The target was a bacterial toxin of the RelE family, the toxic partner in a toxin-antitoxin system. Its binding site lay across the face of a β-sheet and took in the neighbouring loops and the C-terminal helix. The binder was a helical miniprotein of 93 residues. All structures and effects on binding described here came from computation, and none was measured.

Target sequence: MNYEVRLTSEAVKTLDRMDSKPEKHTCSRLHELSDDPLDPRLSKPLTDMEGLRSSRVGGWRILYTIDNSANAVIVLAVRPRGQAYRYLG

Starting binder: QSIRERLENLANFLLIAIDFLEDEDEEEENENENPGDAIELAEAAANGDITDEEFVKRLRGLSKRQRKRLYKLMKEELGEALAAILDLMARNQ

Structure prediction before any mutation:
């Protein structure tokens, strides 16, 4: 069963700024999620949030939800893993 | 500010907070126990009135208890914004 993958404008901008290799792997993962967005090998639910899931792709993490009424995977954010504290300088 | 912008802001900063809580040494304690600090930071994140760098700086300045409060607040607001958007989409079908 294929879901439509919908990305926020910020998620699209992030994909556009990635190096080509991690971008290819992330897009491949999004394709896999379009086929089975609940596959526990691909992602896990966020702790204490049943409607949100995250998927790790190398050094990156995808946050998304599933809208079954629209048959869509809604990608809310894409961010590098373990990079947030680097901004503290 | 639209509900879509609020959702995108909360999702962005929630991922930052998750990475911080999972990867940071949580043994560093801050004595600031002002409950309003977590609420104020969550609202700044939701409104997009804060940069990623400033968010992390303020997150690091919170106590362990206030960081958990922030995370819960942001999850609740994200869930509310998401529910509102999904409801609007269903009504337009």
């Amino acid at each position: 069963m294929n879901y439509e993958v919908r990305l926020t404008s910020e998620a699209v901008k992030t994909l556009d700024r990635m190096d080509s290799k991690p971008e290819k792997h992330t897009c491949s993962r999004l394709h896999e999620l379009s086929d089975d967005p609940l596959d526990p090998r691909l992602s896990k639910p966020l702790t204490d949030m049943e409607g949100l899931r995250s998927s790790r792709v190398g050094g990156w993490r995808i946050l998304y939800t599933i809208d079954n009424s629209a048959n869509a995977v809604i990608v809310l954010a894409v961010r590098p893993r373990g990079q947030a504290y680097r901004y503290l300088g | 500010q639209s509900i879509r912008e609020r959702l995108e802001n909360l999702a962005n900063f929630l991922l930052i907070a998750i990475d911080f809580l999972e990867d940071e040494d949580e043994e560093e304690e801050n004595e600031n126990e002002n409950p309003g600090d977590a609420i104020e930071l969550a609202e700044a994140a939701a409104n997009g009135d804060i940069t990623d760098e400033e968010f992390v700086k303020r997150l690091r300045g919170l106590s362990k208890r206030q960081r958990k409060r922030l995370y819960k607040l942001m999850k609740e607001e994200l869930g509310e914004a998401l529910a509102a958007i999904l409801d609007l989409m269903a009504r337009n079908q």

At the outset, binder helix 1 lay along the sheet, with L7 and A11 against target L76, and L15 among target R61, L63, A77 and R79. Binder D19 and E22 formed salt bridges with target R61, and D52, from helix 3, formed one with target R79. Helix 4 ran from the target loop around T47 to T65 and D67. Each round mutated the incumbent, the best binder up to that point.

The first round, M89A, was predicted to be tolerated. This methionine in binder helix 4 had only grazed target R6, D67 and A70, and alanine made no lasting contact. Little seemed to depend on it, and the starting design remained the incumbent.

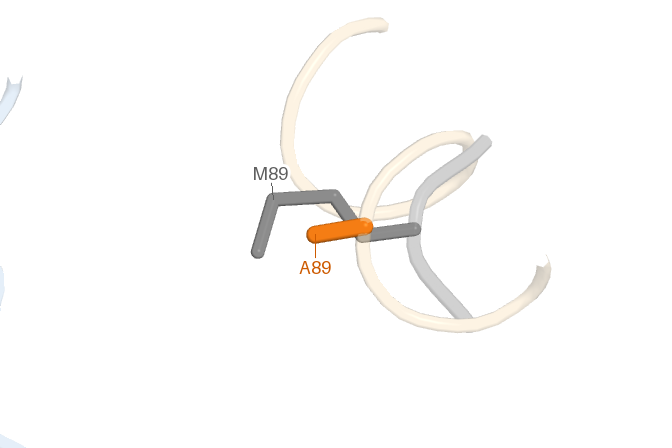
M89A, with the old binder laid onto the new pose and no target residue near enough to draw; in the close-ups, old side chains are gray, new ones orange and target residues blue. These views use one predicted model apiece and draw its polar contacts as dashes; the discussion ignores those that don't recur across predictions.

With K75R in round 2, the modelled interaction was essentially unchanged. The lysine, in helix 4, had hydrogen-bonded to the backbone of target T47 and rested against M49. Arginine kept the M49 contact and moved the hydrogen bond to the backbone of D48. One long cation had apparently done the job of another, and the lysine stayed.

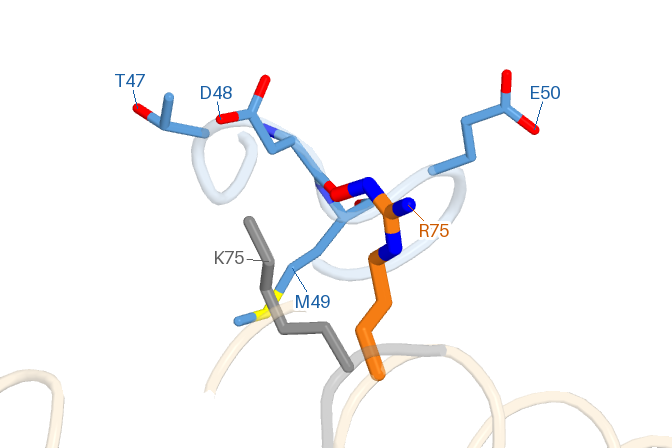
K75R beside target T47, D48, M49 and E50.

Round 3 tried E53M in helix 3, which was predicted to be neutral. The glutamate had scarcely reached target L88, whereas methionine lay against Y87. That new contact brought no evident benefit and was not carried forward.

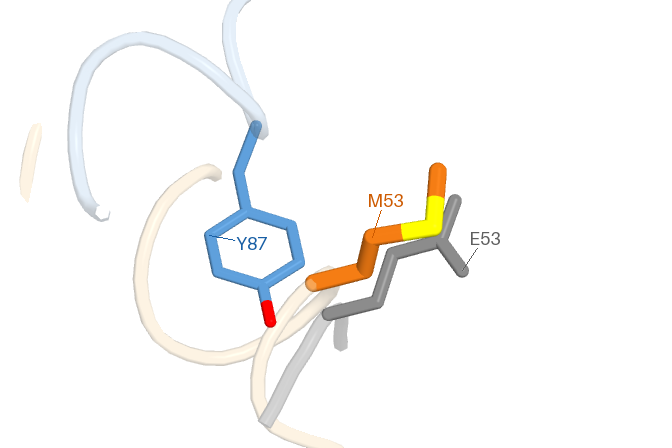
E53M with target Y87.

I18M, in round 4, was predicted to boost binding. Isoleucine at this helix 1 position had touched only target L46, while methionine kept L46 and also reached R61. A longer, unbranched side chain can probably span the leucine and the aliphatic stem of the arginine more easily. This variant became the incumbent.

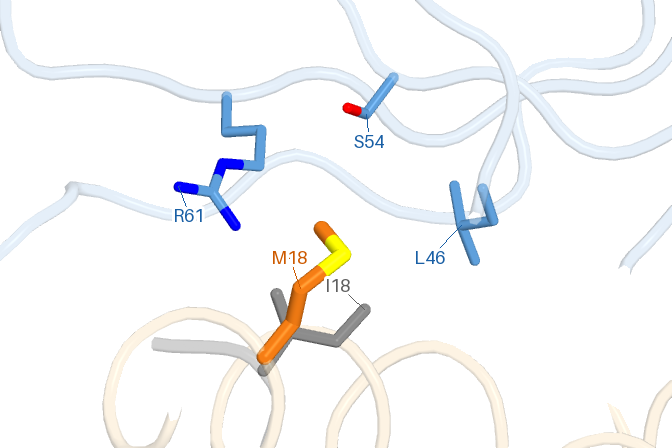
I18M with target L46, S54 and R61.

Round 5 combined L7Y and R60Q, and the modelled interaction got much weaker. Binder L7 had sat against target L76, and R60, in helix 3, had touched the target's C-terminal G89 and hydrogen-bonded to its backbone. The variant could not be placed reliably, so there were no new contacts to read. Either the bulkier ring or the loss of the arginine could have been responsible, and both mutations were dropped.

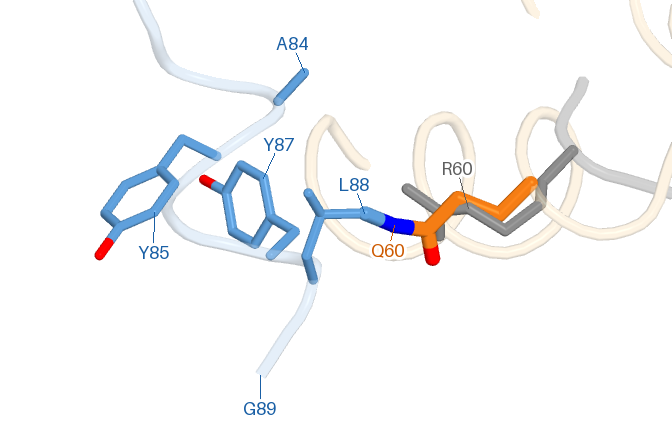
R60Q near target A84, Y85, Y87, L88 and G89.

In round 6, R60Q with L82M was predicted to diminish binding. Glutamine lost the hold on target G89. In helix 4, methionine added target L52 and L76 to the T65 contact that leucine had made, while the salt bridge to target R61 passed from binder E22 to D19. The wider contacts at 82 did not translate into a gain for the pair, though the cost could not be assigned to either mutation. The incumbent stood.

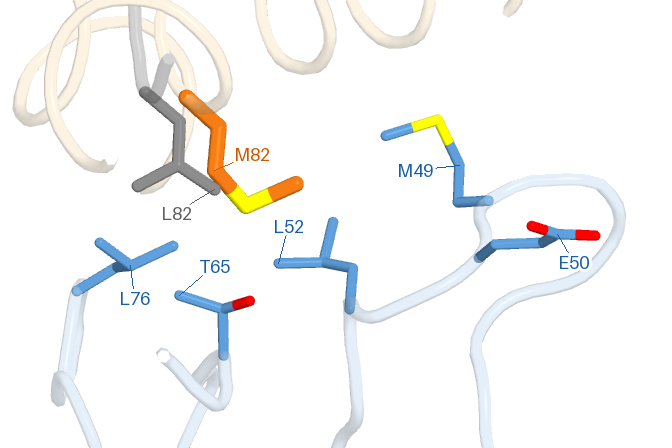
L82M among target M49, E50, L52, T65 and L76.

A11E and R60Y, tested together in round 7, were predicted to be severely damaging. No dependable pose emerged, and the pair was discarded. Binder A11 had fitted against target L76, where a larger, charged side chain would plausibly be hard to bury. However, the tyrosine also replaced the arginine that had held target G89, so the two effects were confounded.

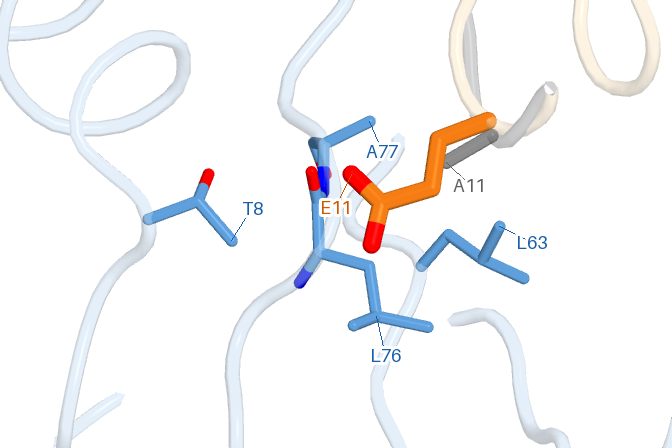
A11E, laid onto the earlier design's pose, with target T8, L63, L76 and A77.

Round 8 brought L15Q and L82K, and predicted binding fell sharply. Binder L15 had been central to the interface, bedded among target R61, L63, A77 and R79, and L82 had leaned on T65. The variant had no convincing placement and was not kept. Both mutations put polar groups where leucines had covered the sheet, which probably made burial costly, but neither was tested alone.

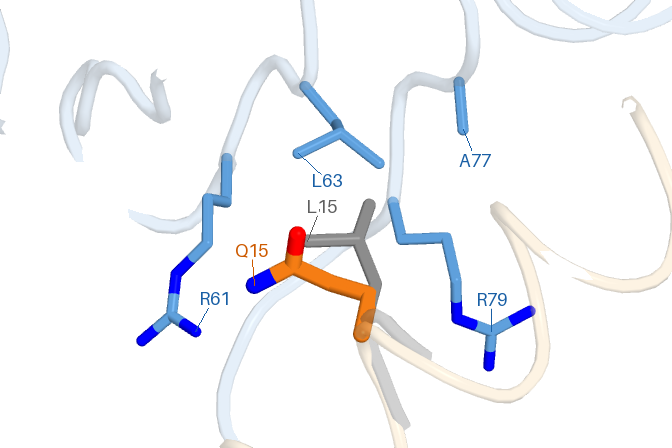
L15Q, laid onto the earlier design's pose, with target R61, L63, A77 and R79.

The modelled interaction got weaker with L14A and L86I in round 9. Binder L14, in helix 1, had only brushed target L46, and L86, in helix 4, had rested on D67. The variant's pose was uncertain, and those modest contacts did not explain the loss. Both leucines were retained.

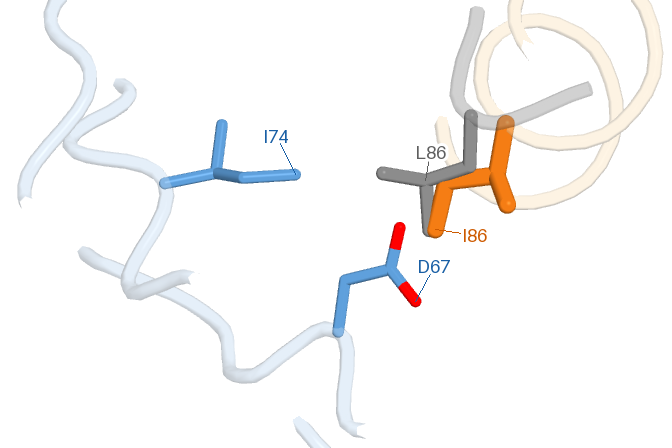
L86I with target D67 and I74.

In round 10, K75I was predicted to be strongly advantageous. Isoleucine gave up the lysine's hydrogen bond to the target T47 backbone and its contact with M49, settling against L46 and T47 instead. Nearby, binder L14 now lay firmly on target L46, and M18 reached S54. Since arginine had changed little here, the likely lesson was that a compact hydrophobe completed the cluster around target L46 better than a flexible cation could. The new incumbent carried M18 and I75.

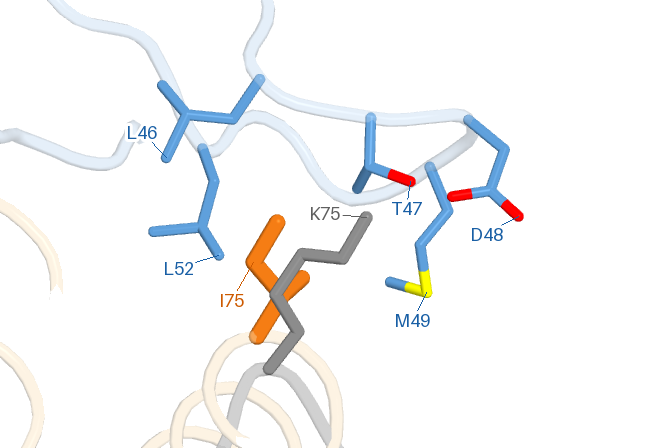
K75I with target L46, T47, D48, M49 and L52.

L82A, in round 11, was predicted to be damaging. Leucine had covered target T65, and alanine made no persistent contact at all. A methyl group was presumably too short to fill the space between helix 4 and the sheet, and the mutation was rejected.

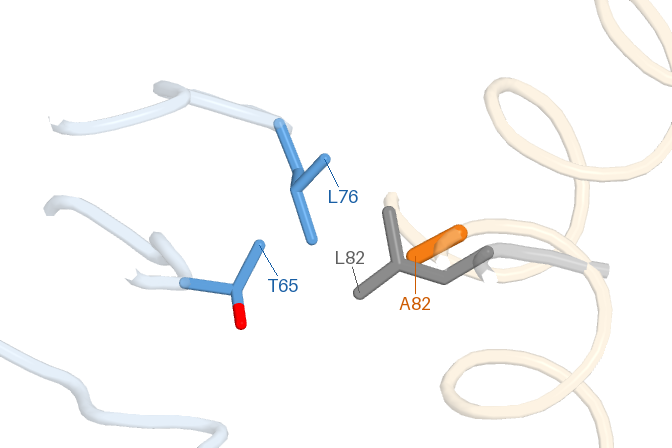
L82A opposite target T65 and L76.

Round 12 tested M89E, which left the modelled interaction about where it was. The methionine's glancing contact with target R6 disappeared, and glutamate formed no stable salt bridge in its place. As the alanine had suggested, this position seemed peripheral, and M89 stayed.

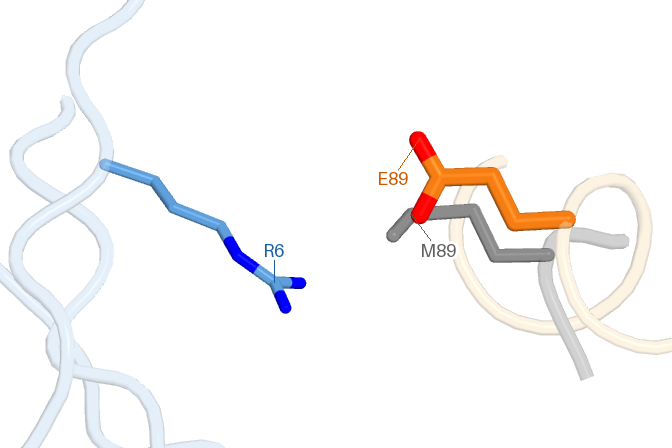
M89E with target R6.

E53S was predicted to be tolerated in round 13. Serine, like glutamate, only skimmed target L88. Acidic, hydrophobic and small polar residues had now performed similarly at this position, and the incumbent was unchanged.

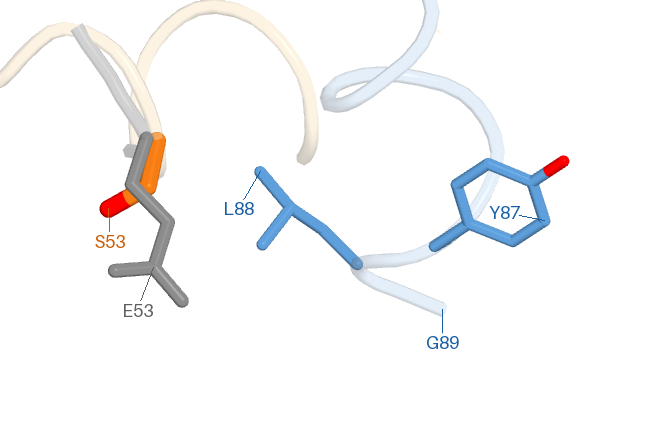
E53S near target Y87, L88 and G89.

Round 14 tested L7Y alone, and it was predicted to diminish binding greatly. Tyrosine kept the leucine's contact with target L76 and added T8, so the contacts themselves did not account for the loss. The ring may have been too large for helix 1 to seat properly. L7 was retained, and the result suggested that L7Y could have been enough to cause the drop in round 5.

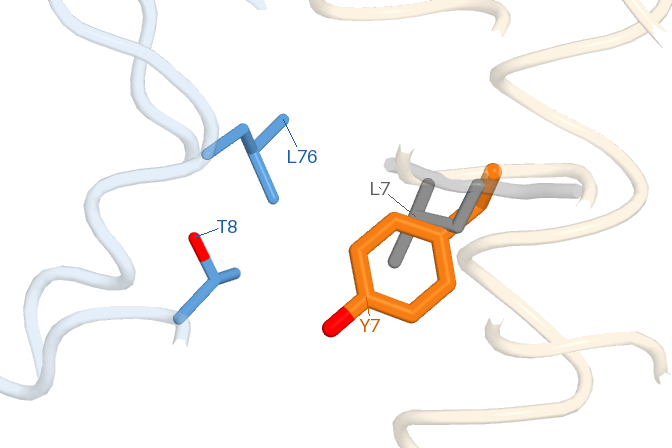
L7Y against target T8 and L76.

With D52E and L82V in round 15, the modelled interaction got stronger. Glutamate preserved the aspartate's salt bridge to target R79, while valine touched L76 as well as T65. The longer acid may have reached the arginine more comfortably, or the branched valine may have fitted the sheet more snugly. Methionine at 82 had also reached L76, in a variant that fared worse, so that contact alone was no guarantee. Both mutations entered the incumbent, their shares unresolved.

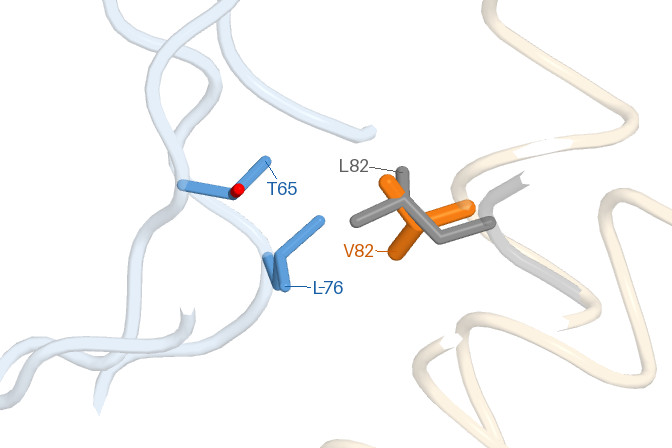
L82V with target T65 and L76.

Round 16 paired F20M with L78N, a combination predicted to be highly damaging. Binder F20, in helix 1, had made no regular contact with the target, whereas L78, in helix 4, had lain across target L52 and L76. The variant gave no trustworthy pose and was set aside. A polar asparagine on that hydrophobic patch was the more obvious suspect, although F20M could also have contributed.

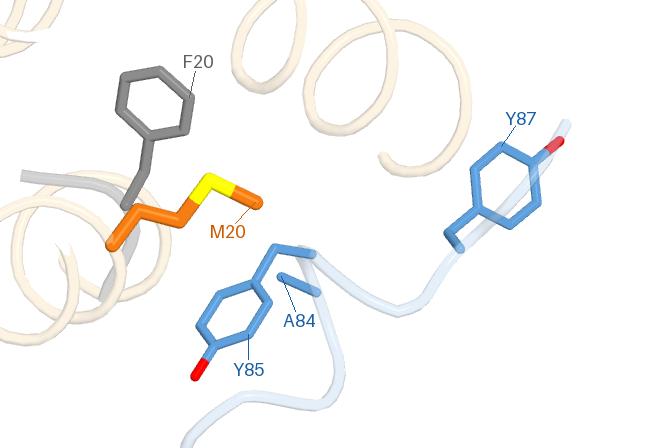
F20M near target A84, Y85 and Y87.

D23N and A83R, in round 17, were predicted to be advantageous. Neither original residue had engaged the target consistently. Asparagine, at the end of helix 1, now lay against target Y85, and arginine, in helix 4, formed a salt bridge with target E50. Binder D19 also came to rest on target A84 and hydrogen-bonded to its backbone. Each mutation thus added a contact on a different flank of the site, and either could have supplied the gain. Both were kept.

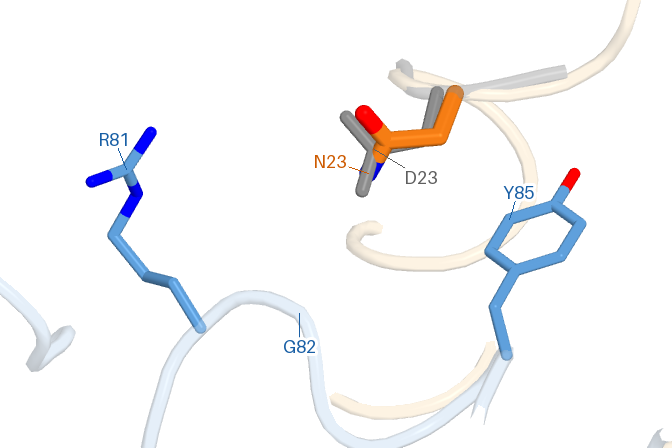
D23N with target R81, G82 and Y85.

That last incumbent was the best design overall, carrying I18M, D23N, D52E, K75I, L82V and A83R. It was predicted to bind far better than the starting design, and its interface was modelled with confidence.

Final binder: QSIRERLENLANFLLIAMDFLENEDEEEENENENPGDAIELAEAAANGDITEEEFVKRLRGLSKRQRKRLYKLMIEELGEAVRAILDLMARNQ

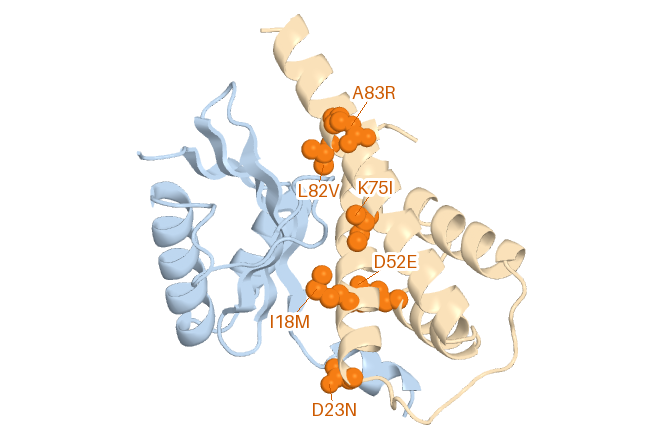
The final complex, with the target in pale blue, the binder in pale orange and the side chains that differ from the start as orange spheres.

For this target, the predictions favored a closely fitted aliphatic core on the sheet. Binder L7, A11, L78 and V82 surrounded target L76, with L15 over L63 and A77, while L14, M18 and I75 enclosed target L46. The clearest single gains came from a compact hydrophobe at 75 and a longer, flexible one at 18. Around that core, the favored design placed acids at 22 and 52 against target R61 and R79, and an arginine at 83 against E50. Binder D19 held the target backbone from G82 to A84, and N23 lay on Y85, although these polar contacts were never tested one at a time. Positions 53 and 89 accepted every residue tried.

The predictions argued directly against tyrosine at 7 and alanine at 82. On the weaker evidence of paired mutations, they also discouraged polar or charged residues at 11, 15, 78 and 82, replacing R60, and changing L14 and L86 together.